# Shaping a nanobody to a DUF1311 protein

Our target is a DUF1311 domain-containing protein from Campylobacterota: MKKFLLLAIVSLAFADMKTSQIVAIDAIIQTYKSRLACLENNEANFCIDKFPLDQRSDTLAKTFAMSFPKAFYASKLQRDIKILEKQKLCFGRAVSEIEAKKCFNQF

We start from this nanobody, numbered sequentially rather than by an antibody scheme: QVQLVESGGGLVQPGGSLRLSCAASGFTFPIFYMAWFRQAPGKEREGVSWLSPDGGLTTYVDSVKDRFTISRHNANNTVYLQMNMLKPEDTAIYYCAAFVDIRDGGGIISYLYWGQGTQVTVSS

Co-folded model of the target and the binder:
């Protein structure tokens, strides 16, 4: 009885940690999807400013947009979304902290 | 660390050809967007050609369309710029650039790297 209760508590704590990671990944995916839709009618710098993440990430995105045509930024967003979706699935399947840690570096 | 090394520049007569190479090293995985830029004396640096990581998307500035071809040789992490029908207006320092995603423990860090440049001179 004590062994099953301890296993249940550890499982719930791990599930909460996985949920936190998945929520964070989803927020980034939604920002990138919003930028991608914005690019249909707007320049890349405008779309980055309209749908920001953070100063460091956005500075890098603008550096890309200054150096590469708009179609390349759209391609990069699509590719990055696919990577993030795979990471999200990886966290959803993980049954241990060791497995979950691999999700950061696997893709 | 990531390094980009250009080669293949030189002096050539109008109408001639050159092939520039950009060798990339220091990547764990070569997931990167490549570009060629050039800078002529007294002018701003301008983009010349762009290539996506899988090679499926390529673009050229209008002034070099049908004369220049960008390509990638996956085995050596090398990008090429074949320059045909060269004109005096193509005289410039040519730079290779790479936008690289690097995996580091807890996430993805992105960087823009530049090579040192290679001189192309088109003159009689």
């Amino acid at each position: 009885m004590k062994k099953f209760l301890l296993l249940a508590i550890v499982s719930l704590a791990f599930a909460d940690m996985k949920t936190s990671q998945i929520v964070a990944i989803d927020a980034i995916i939604q920002t990138y999807k919003s930028r991608l839709a914005c690019l249909e009618n707007n320049e890349a710098n405008f779309c980055i400013d309209k749908f920001p993440l953070d100063q460091r990430s956005d500075t890098l995105a603008k550096t890309f947009a200054m150096s590469f045509p708009k179609a390349f930024y759209a391609s990069k967003l699509q590719r990055d979304i696919k990577i993030l979706e795979k990471q999200k699935l990886c966290f959803g399947r993980a049954v241990s902290e060791i497995e979950a840690k691999k999700c950061f570096n696997q893709f | 660390q990531v390094q980009l090394v250009e080669s293949g520049g030189g002096l050539v007569q109008p109408g001639g050809s050159l092939r520039l190479s950009c060798a990339a090293s220091g990547f764990t995985f070569p997931i990167f967007y490549m570009a060629w830029f050039r800078q002529a004396p007294g002018k701003e640096r301008e983009g010349v050609s762009w290539l996506s990581p899988d090679g499926g998307l390529t673009t050229y500035v209008d002034s070099v369309k049908d004369r220049f071809t960008i390509s990638r040789h996956n085995a050596n992490n090398t990008v090429y710029l074949q320059m045909n029908m060269l004109k005096p207006e193509d005289t410039a320092i040519y730079y290779c650039a790479a936008f690289v995603d690097i995996r580091d423990g807890g996430g993805i860090i992105s960087y823009l790297y530049w090579g040192q440049g290679t001189q192309v001179t088109v003159s009689s």

Its Y33 (CDR1), W50 (CDR2) and F99 (CDR3) gather around the target's aromatic patch of F64, F68 and F72. From CDR3, D101 forms a salt bridge with target K76, and R103 reaches target F107.

Every structure and binding change here comes from computation, with nothing measured at the bench. Edits are always on the nanobody, and each mutant is compared with the best design so far, the template.

## 1. Y33E, D101E, S110W

Predicted binding is much weaker. The model cannot place this mutant reliably, so we can only infer why. Y33E puts a charge where a ring lay against the target's aromatic patch, while the other edits lengthen an acid and add bulk beside target L60.

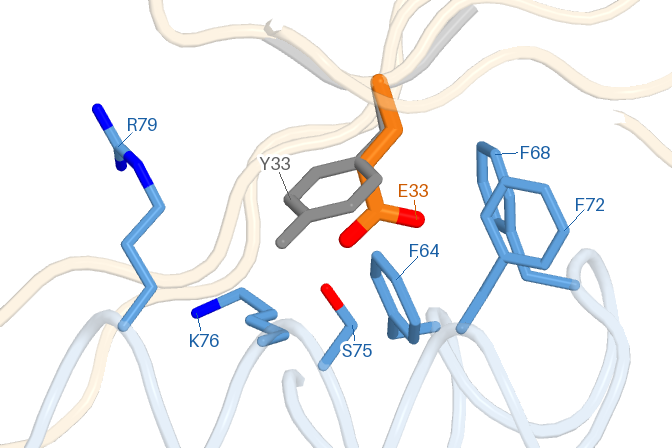
Y33E overlaid on the template's pose near target F64, F68, F72 and K76, with the old side chain gray, the new orange and target residues blue. Throughout, dashed lines are the polar contacts of just the one model drawn; the discussion ignores those that don't recur across predictions.

## 2. L57F, D101G, I108V

This mutant comes out far behind in the prediction, with no dependable pose. Glycine cannot keep the salt bridge to target K76, and phenylalanine may crowd the spot where CDR2's leucine met target A71 and F72.

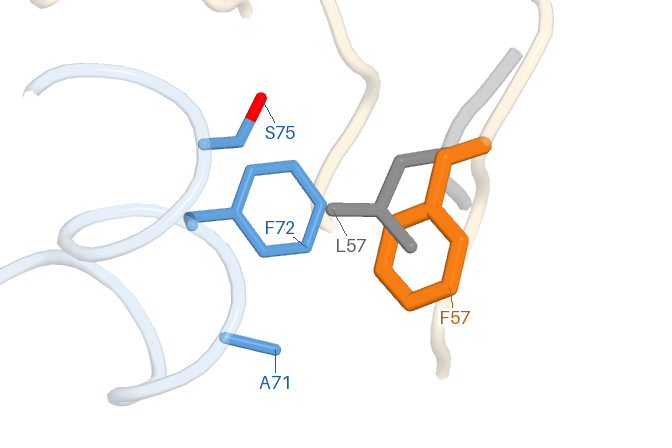
L57F overlaid on the template's pose, beside target A71, F72 and S75.

## 3. Y33L, R103K, I108V

These edits are predicted to impair binding severely, and the pose is uncertain. Leucine keeps position 33 hydrophobic, but lacks tyrosine's flat face and hydroxyl. Lysine may also hold target F107 less well than arginine does.

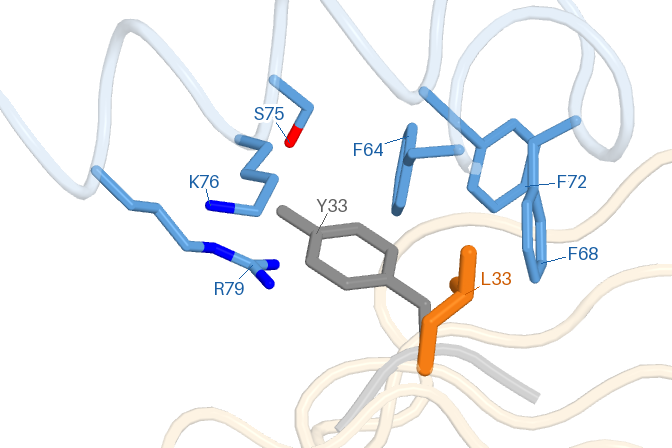
Y33L with target F64, F68, F72 and K76.

## 4. A35E, F99L, Y111F

Predicted binding is weaker. L99 keeps target F64 and F68 but loses K76, while E35 in CDR1 brings a charge against target F68, probably a poor match. The nanobody's F37 and L112 also lose their contacts.

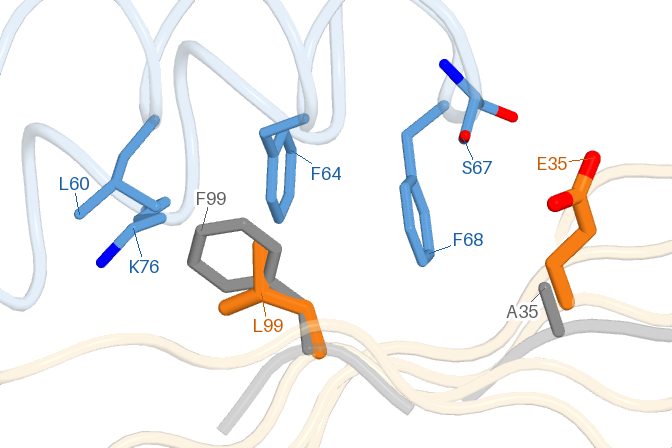
F99L and A35E near target F64, S67, F68 and K76.

## 5. L51Y, D101Y, G105D

By the model, this mutant is far less likely to bind, and its placement is unreliable. D101Y gives up the charge pairing with target K76, and the other edits enlarge residues that only grazed the target.

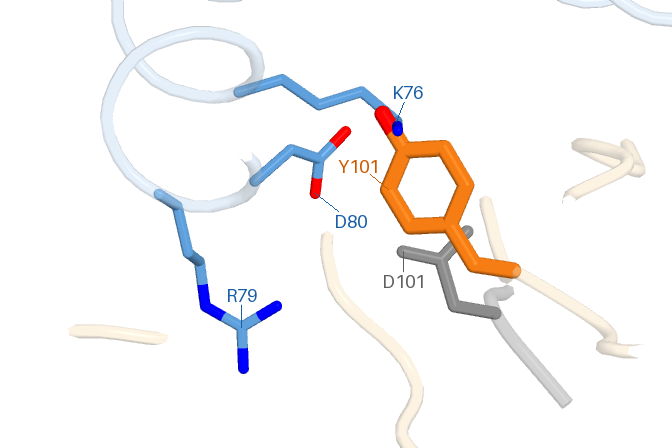
D101Y overlaid on the template's pose, near target K76, R79 and D80.

## 6. W50Q, F99L, I108D

Together these are predicted to weaken binding sharply. No convincing pose emerges. Two rings that met target F68 go at once, which may strip too much hydrophobic surface from the interface.

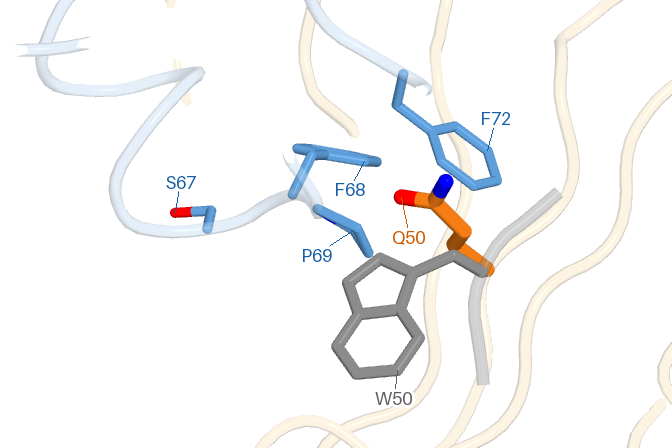
W50Q overlaid on the template's pose, beside target S67, F68, P69 and F72.

## 7. W50G, L57M, D101Q

Predicted binding is much stronger, and this mutant becomes the template. The pose shifts. G50 only brushes target F68 and F72, while the nanobody's F37 and T59 gain contact with F68. M57 rests against target S75, and Q101 hydrogen-bonds to target K76. Y33 lets go of target F68 and its backbone hydrogen bond.

Removing tryptophan plausibly lets the nanobody settle differently, although we cannot separate the three edits.

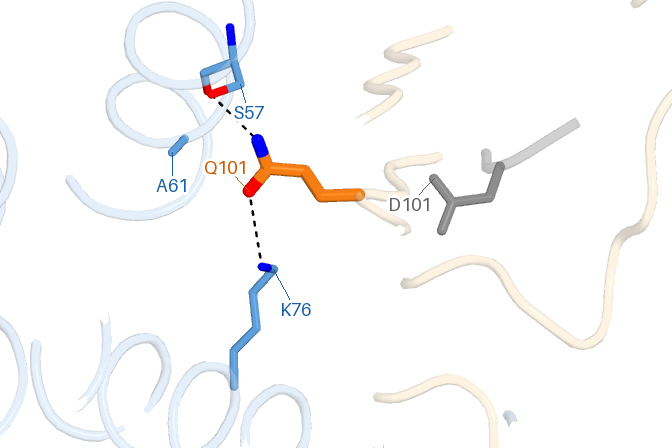
D101Q with target S57, A61 and K76, the old binder overlaid on the new pose.

## 8. G50N, G105A, S110Q

This mutant falls far behind in the prediction. Yet N50 meets target F68 and F72, A105 meets target F104, and Q110 gains a backbone hydrogen bond with target R56. Elsewhere, A35, P53 and F99 each lose a target contact, so the added bulk may disturb the fit.

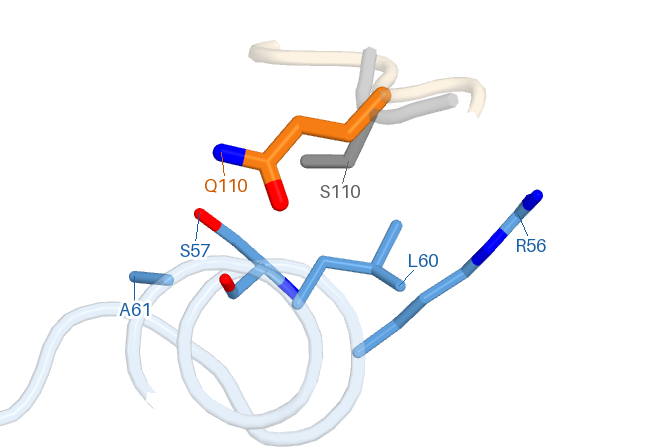
S110Q among target R56, S57, L60 and A61.

## 9. F99L, R103T, Y111L

Predicted binding drops steeply, with no trustworthy pose. In the template, R103 hydrogen-bonds to target Q21 and Q87 and lies against I25 and L84. Threonine is probably too short for that, and F99's ring is lost too.

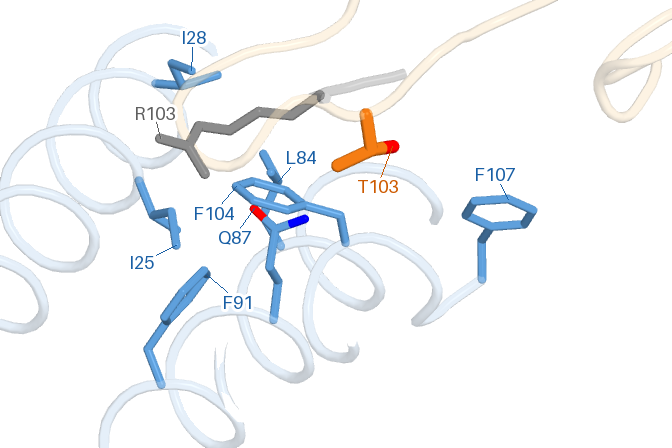
R103T overlaid on the template's pose, near target I25, L84 and Q87.

## 10. A35Y, T58F, F99N

The edits are predicted to impair binding greatly. Y35 reaches across the target's aromatic patch, and the nanobody's D54 gains a salt bridge with target R79. But N99 keeps only target F64, losing L60, A61 and K76. A ring at 35 apparently does not make up for one at 99.

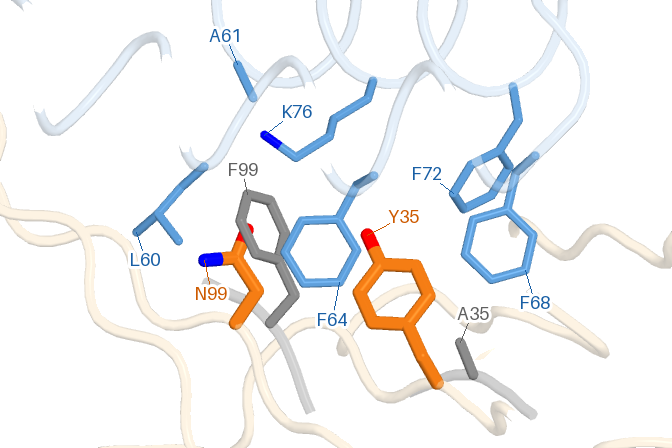
F99N and A35Y near target L60, F64, F68, F72 and K76.

## 11. G50W, P53I, I108T

This mutant is much less likely to bind, by the model, which finds no clear placement. Tryptophan returns to a spot the shifted pose may no longer leave open, and polar threonine replaces an isoleucine that lay against target I28.

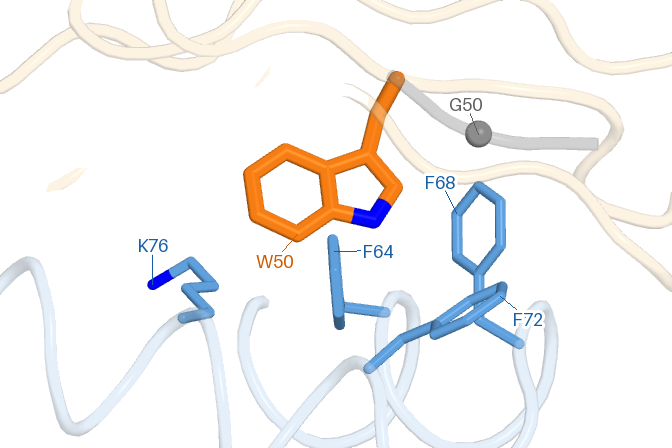
G50W with target F64, F68, F72 and K76.

## 12. S52W, D104A, S110W

Predicted binding is far weaker, and the pose is unresolved. Tryptophans replace small serines, one near target F72 and one against target S57 and L60. Crowding is a reasonable guess.

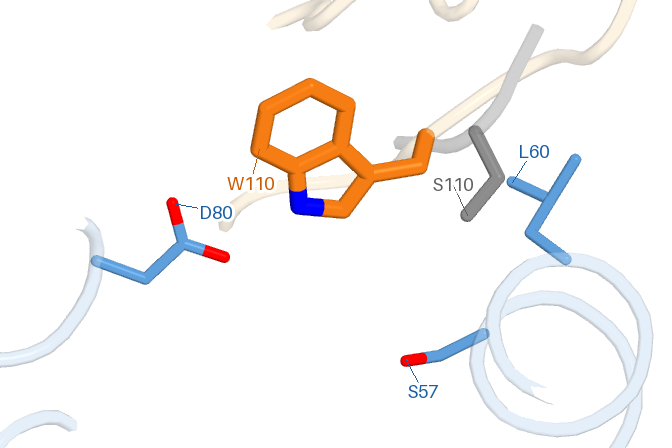
S110W beside target S57, L60 and D80.

## 13. G50W, M57I, R103V

The prediction puts this mutant far behind. W50 contacts target F68, F72 and K76, but the nanobody's A35 and T59 lose F68, as though the ring displaces them. I57 meets target R79 instead of S75, and V103 touches target I28 and L84 without arginine's hydrogen bonds.

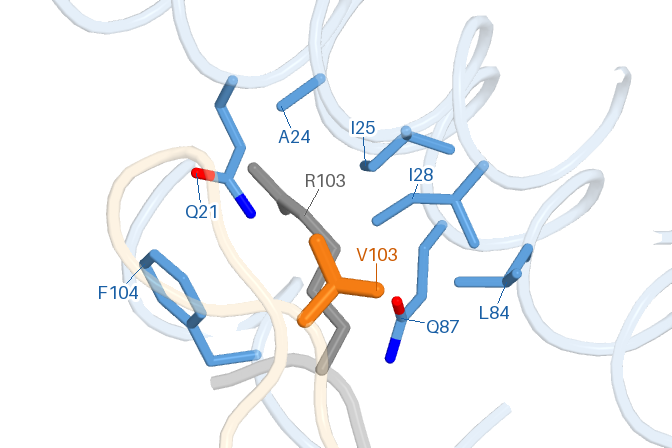
R103V near target Q21, I25, I28, L84 and Q87.

## 14. M57A, Q101D, R103L

These edits are predicted to strengthen binding, giving us a new template. L103 nestles among target I25, L84, Q87 and F104, trading hydrogen bonds for a fit that seems to suit this largely hydrophobic site. D101 restores the salt bridge to target K76, despite the like charge of target D80 nearby. A57 only skims the surface. Any of the three may contribute.

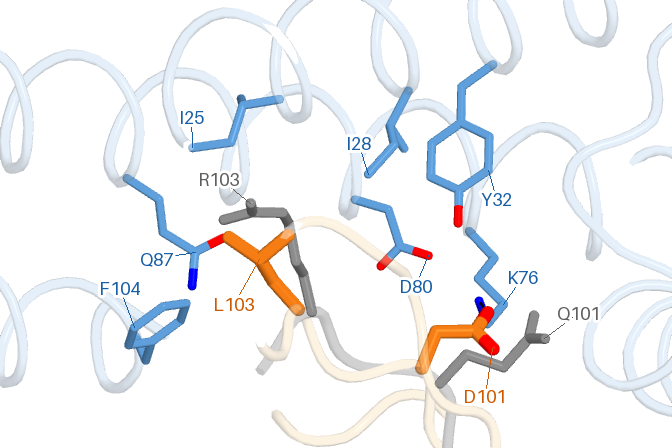
R103L and Q101D near target I25, K76, D80, Q87 and F104.

## 15. Y33Q, D101K, S110H

Predicted binding is much weaker, without a credible pose. Lysine puts a positive charge where aspartate paired with target K76, inviting repulsion, and glutamine removes the ring lying against target F64 and F72.

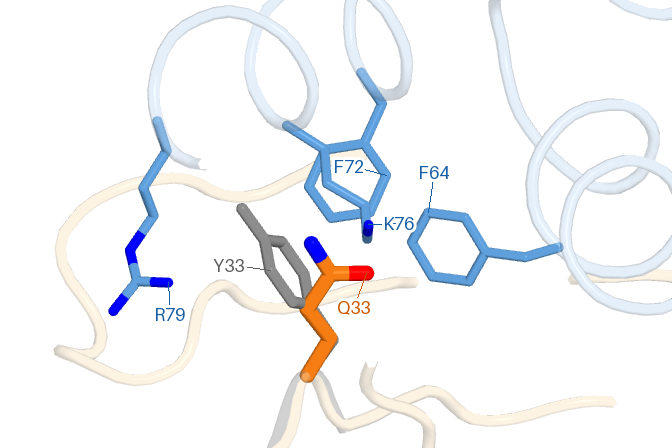
Y33Q overlaid on the template's pose, near target F64, F72, K76 and R79.

## 16. S52G, F99I, L103F

This mutant comes out far behind in the prediction. I99 retains only target F64. F103, though larger than leucine, loses target I25 and merely brushes L84, Q87 and F104, suggesting that shape matters here as well as hydrophobicity.

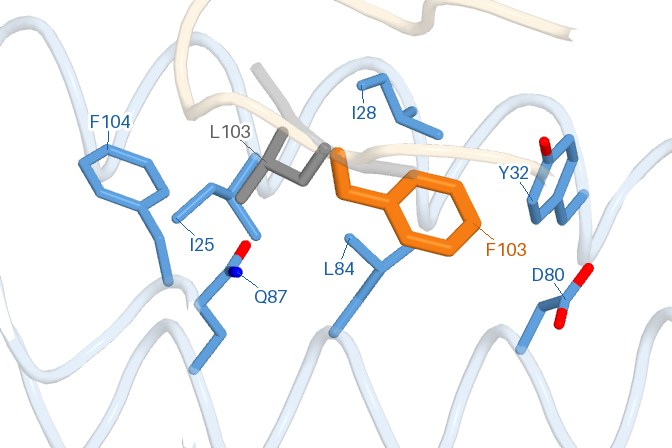
L103F near target I25, L84, Q87 and F104.

## 17. F99L, D101E, G105Y

The edits are predicted to weaken binding. E101 preserves the salt bridge, and Y105 reaches target M17 and F104. However, L99 loses target L60 and K76, and L103 loses target L84, which may outweigh the gains.

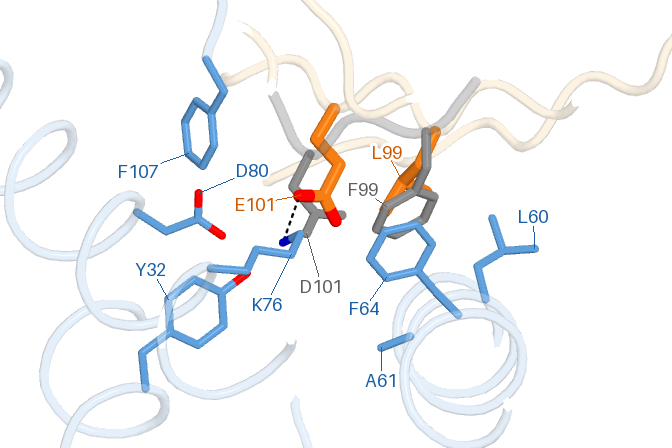
D101E and F99L near target L60, F64, K76, D80 and F107.

## 18. D101G, L103I, G105S

By the model, binding is far less likely. G101 leaves target K76 without its salt bridge, and I103, branched closer to the backbone than leucine, keeps only target L84. The unedited F99 also loses target L60 and K76, hinting that CDR3 loosens as a whole.

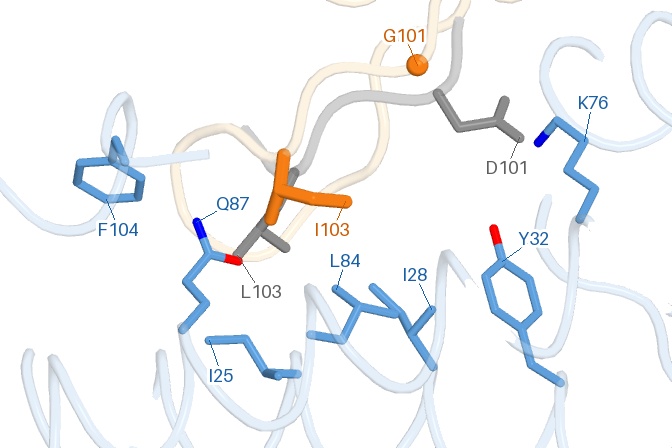
L103I and D101G near target I25, K76, L84, Q87 and F104.

## What this target wants

Mutant 14 is the best overall, far ahead of the start in the prediction and with a confidently modelled interface. It carries W50G, L57A and R103L: QVQLVESGGGLVQPGGSLRLSCAASGFTFPIFYMAWFRQAPGKEREGVSGLSPDGGATTYVDSVKDRFTISRHNANNTVYLQMNMLKPEDTAIYYCAAFVDILDGGGIISYLYWGQGTQVTVSS

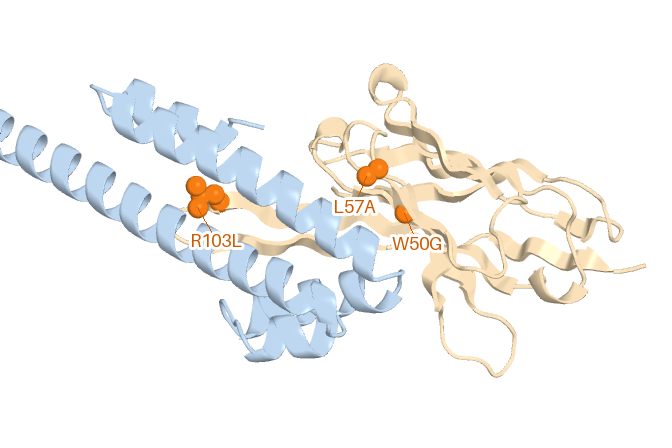
The final complex, target pale blue and binder pale orange, with side chains that differ from the start as orange spheres.

Because edits always come in groups, our lessons are inferences. The predictions favor aromatic rings at nanobody positions 33 and 99, against target F64 and K76. Every mutant replacing either falls behind. In the final pose, they favor glycine at 50 and alanine at 35, with F37 and T59 reaching target F68.

In CDR3, they favor a compact partner for target K76 at 101, with aspartate and glutamine both appearing in improved designs. Leucine at 103 suits the site around target I25, L84 and F104, while I108 meets target I28 and a small serine at 110 sits against target L60.

The predictions argue against glycine, lysine or tyrosine at 101, valine, isoleucine or phenylalanine at 103, and added bulk at 50 or 110. Here, a new contact often comes at the cost of existing ones.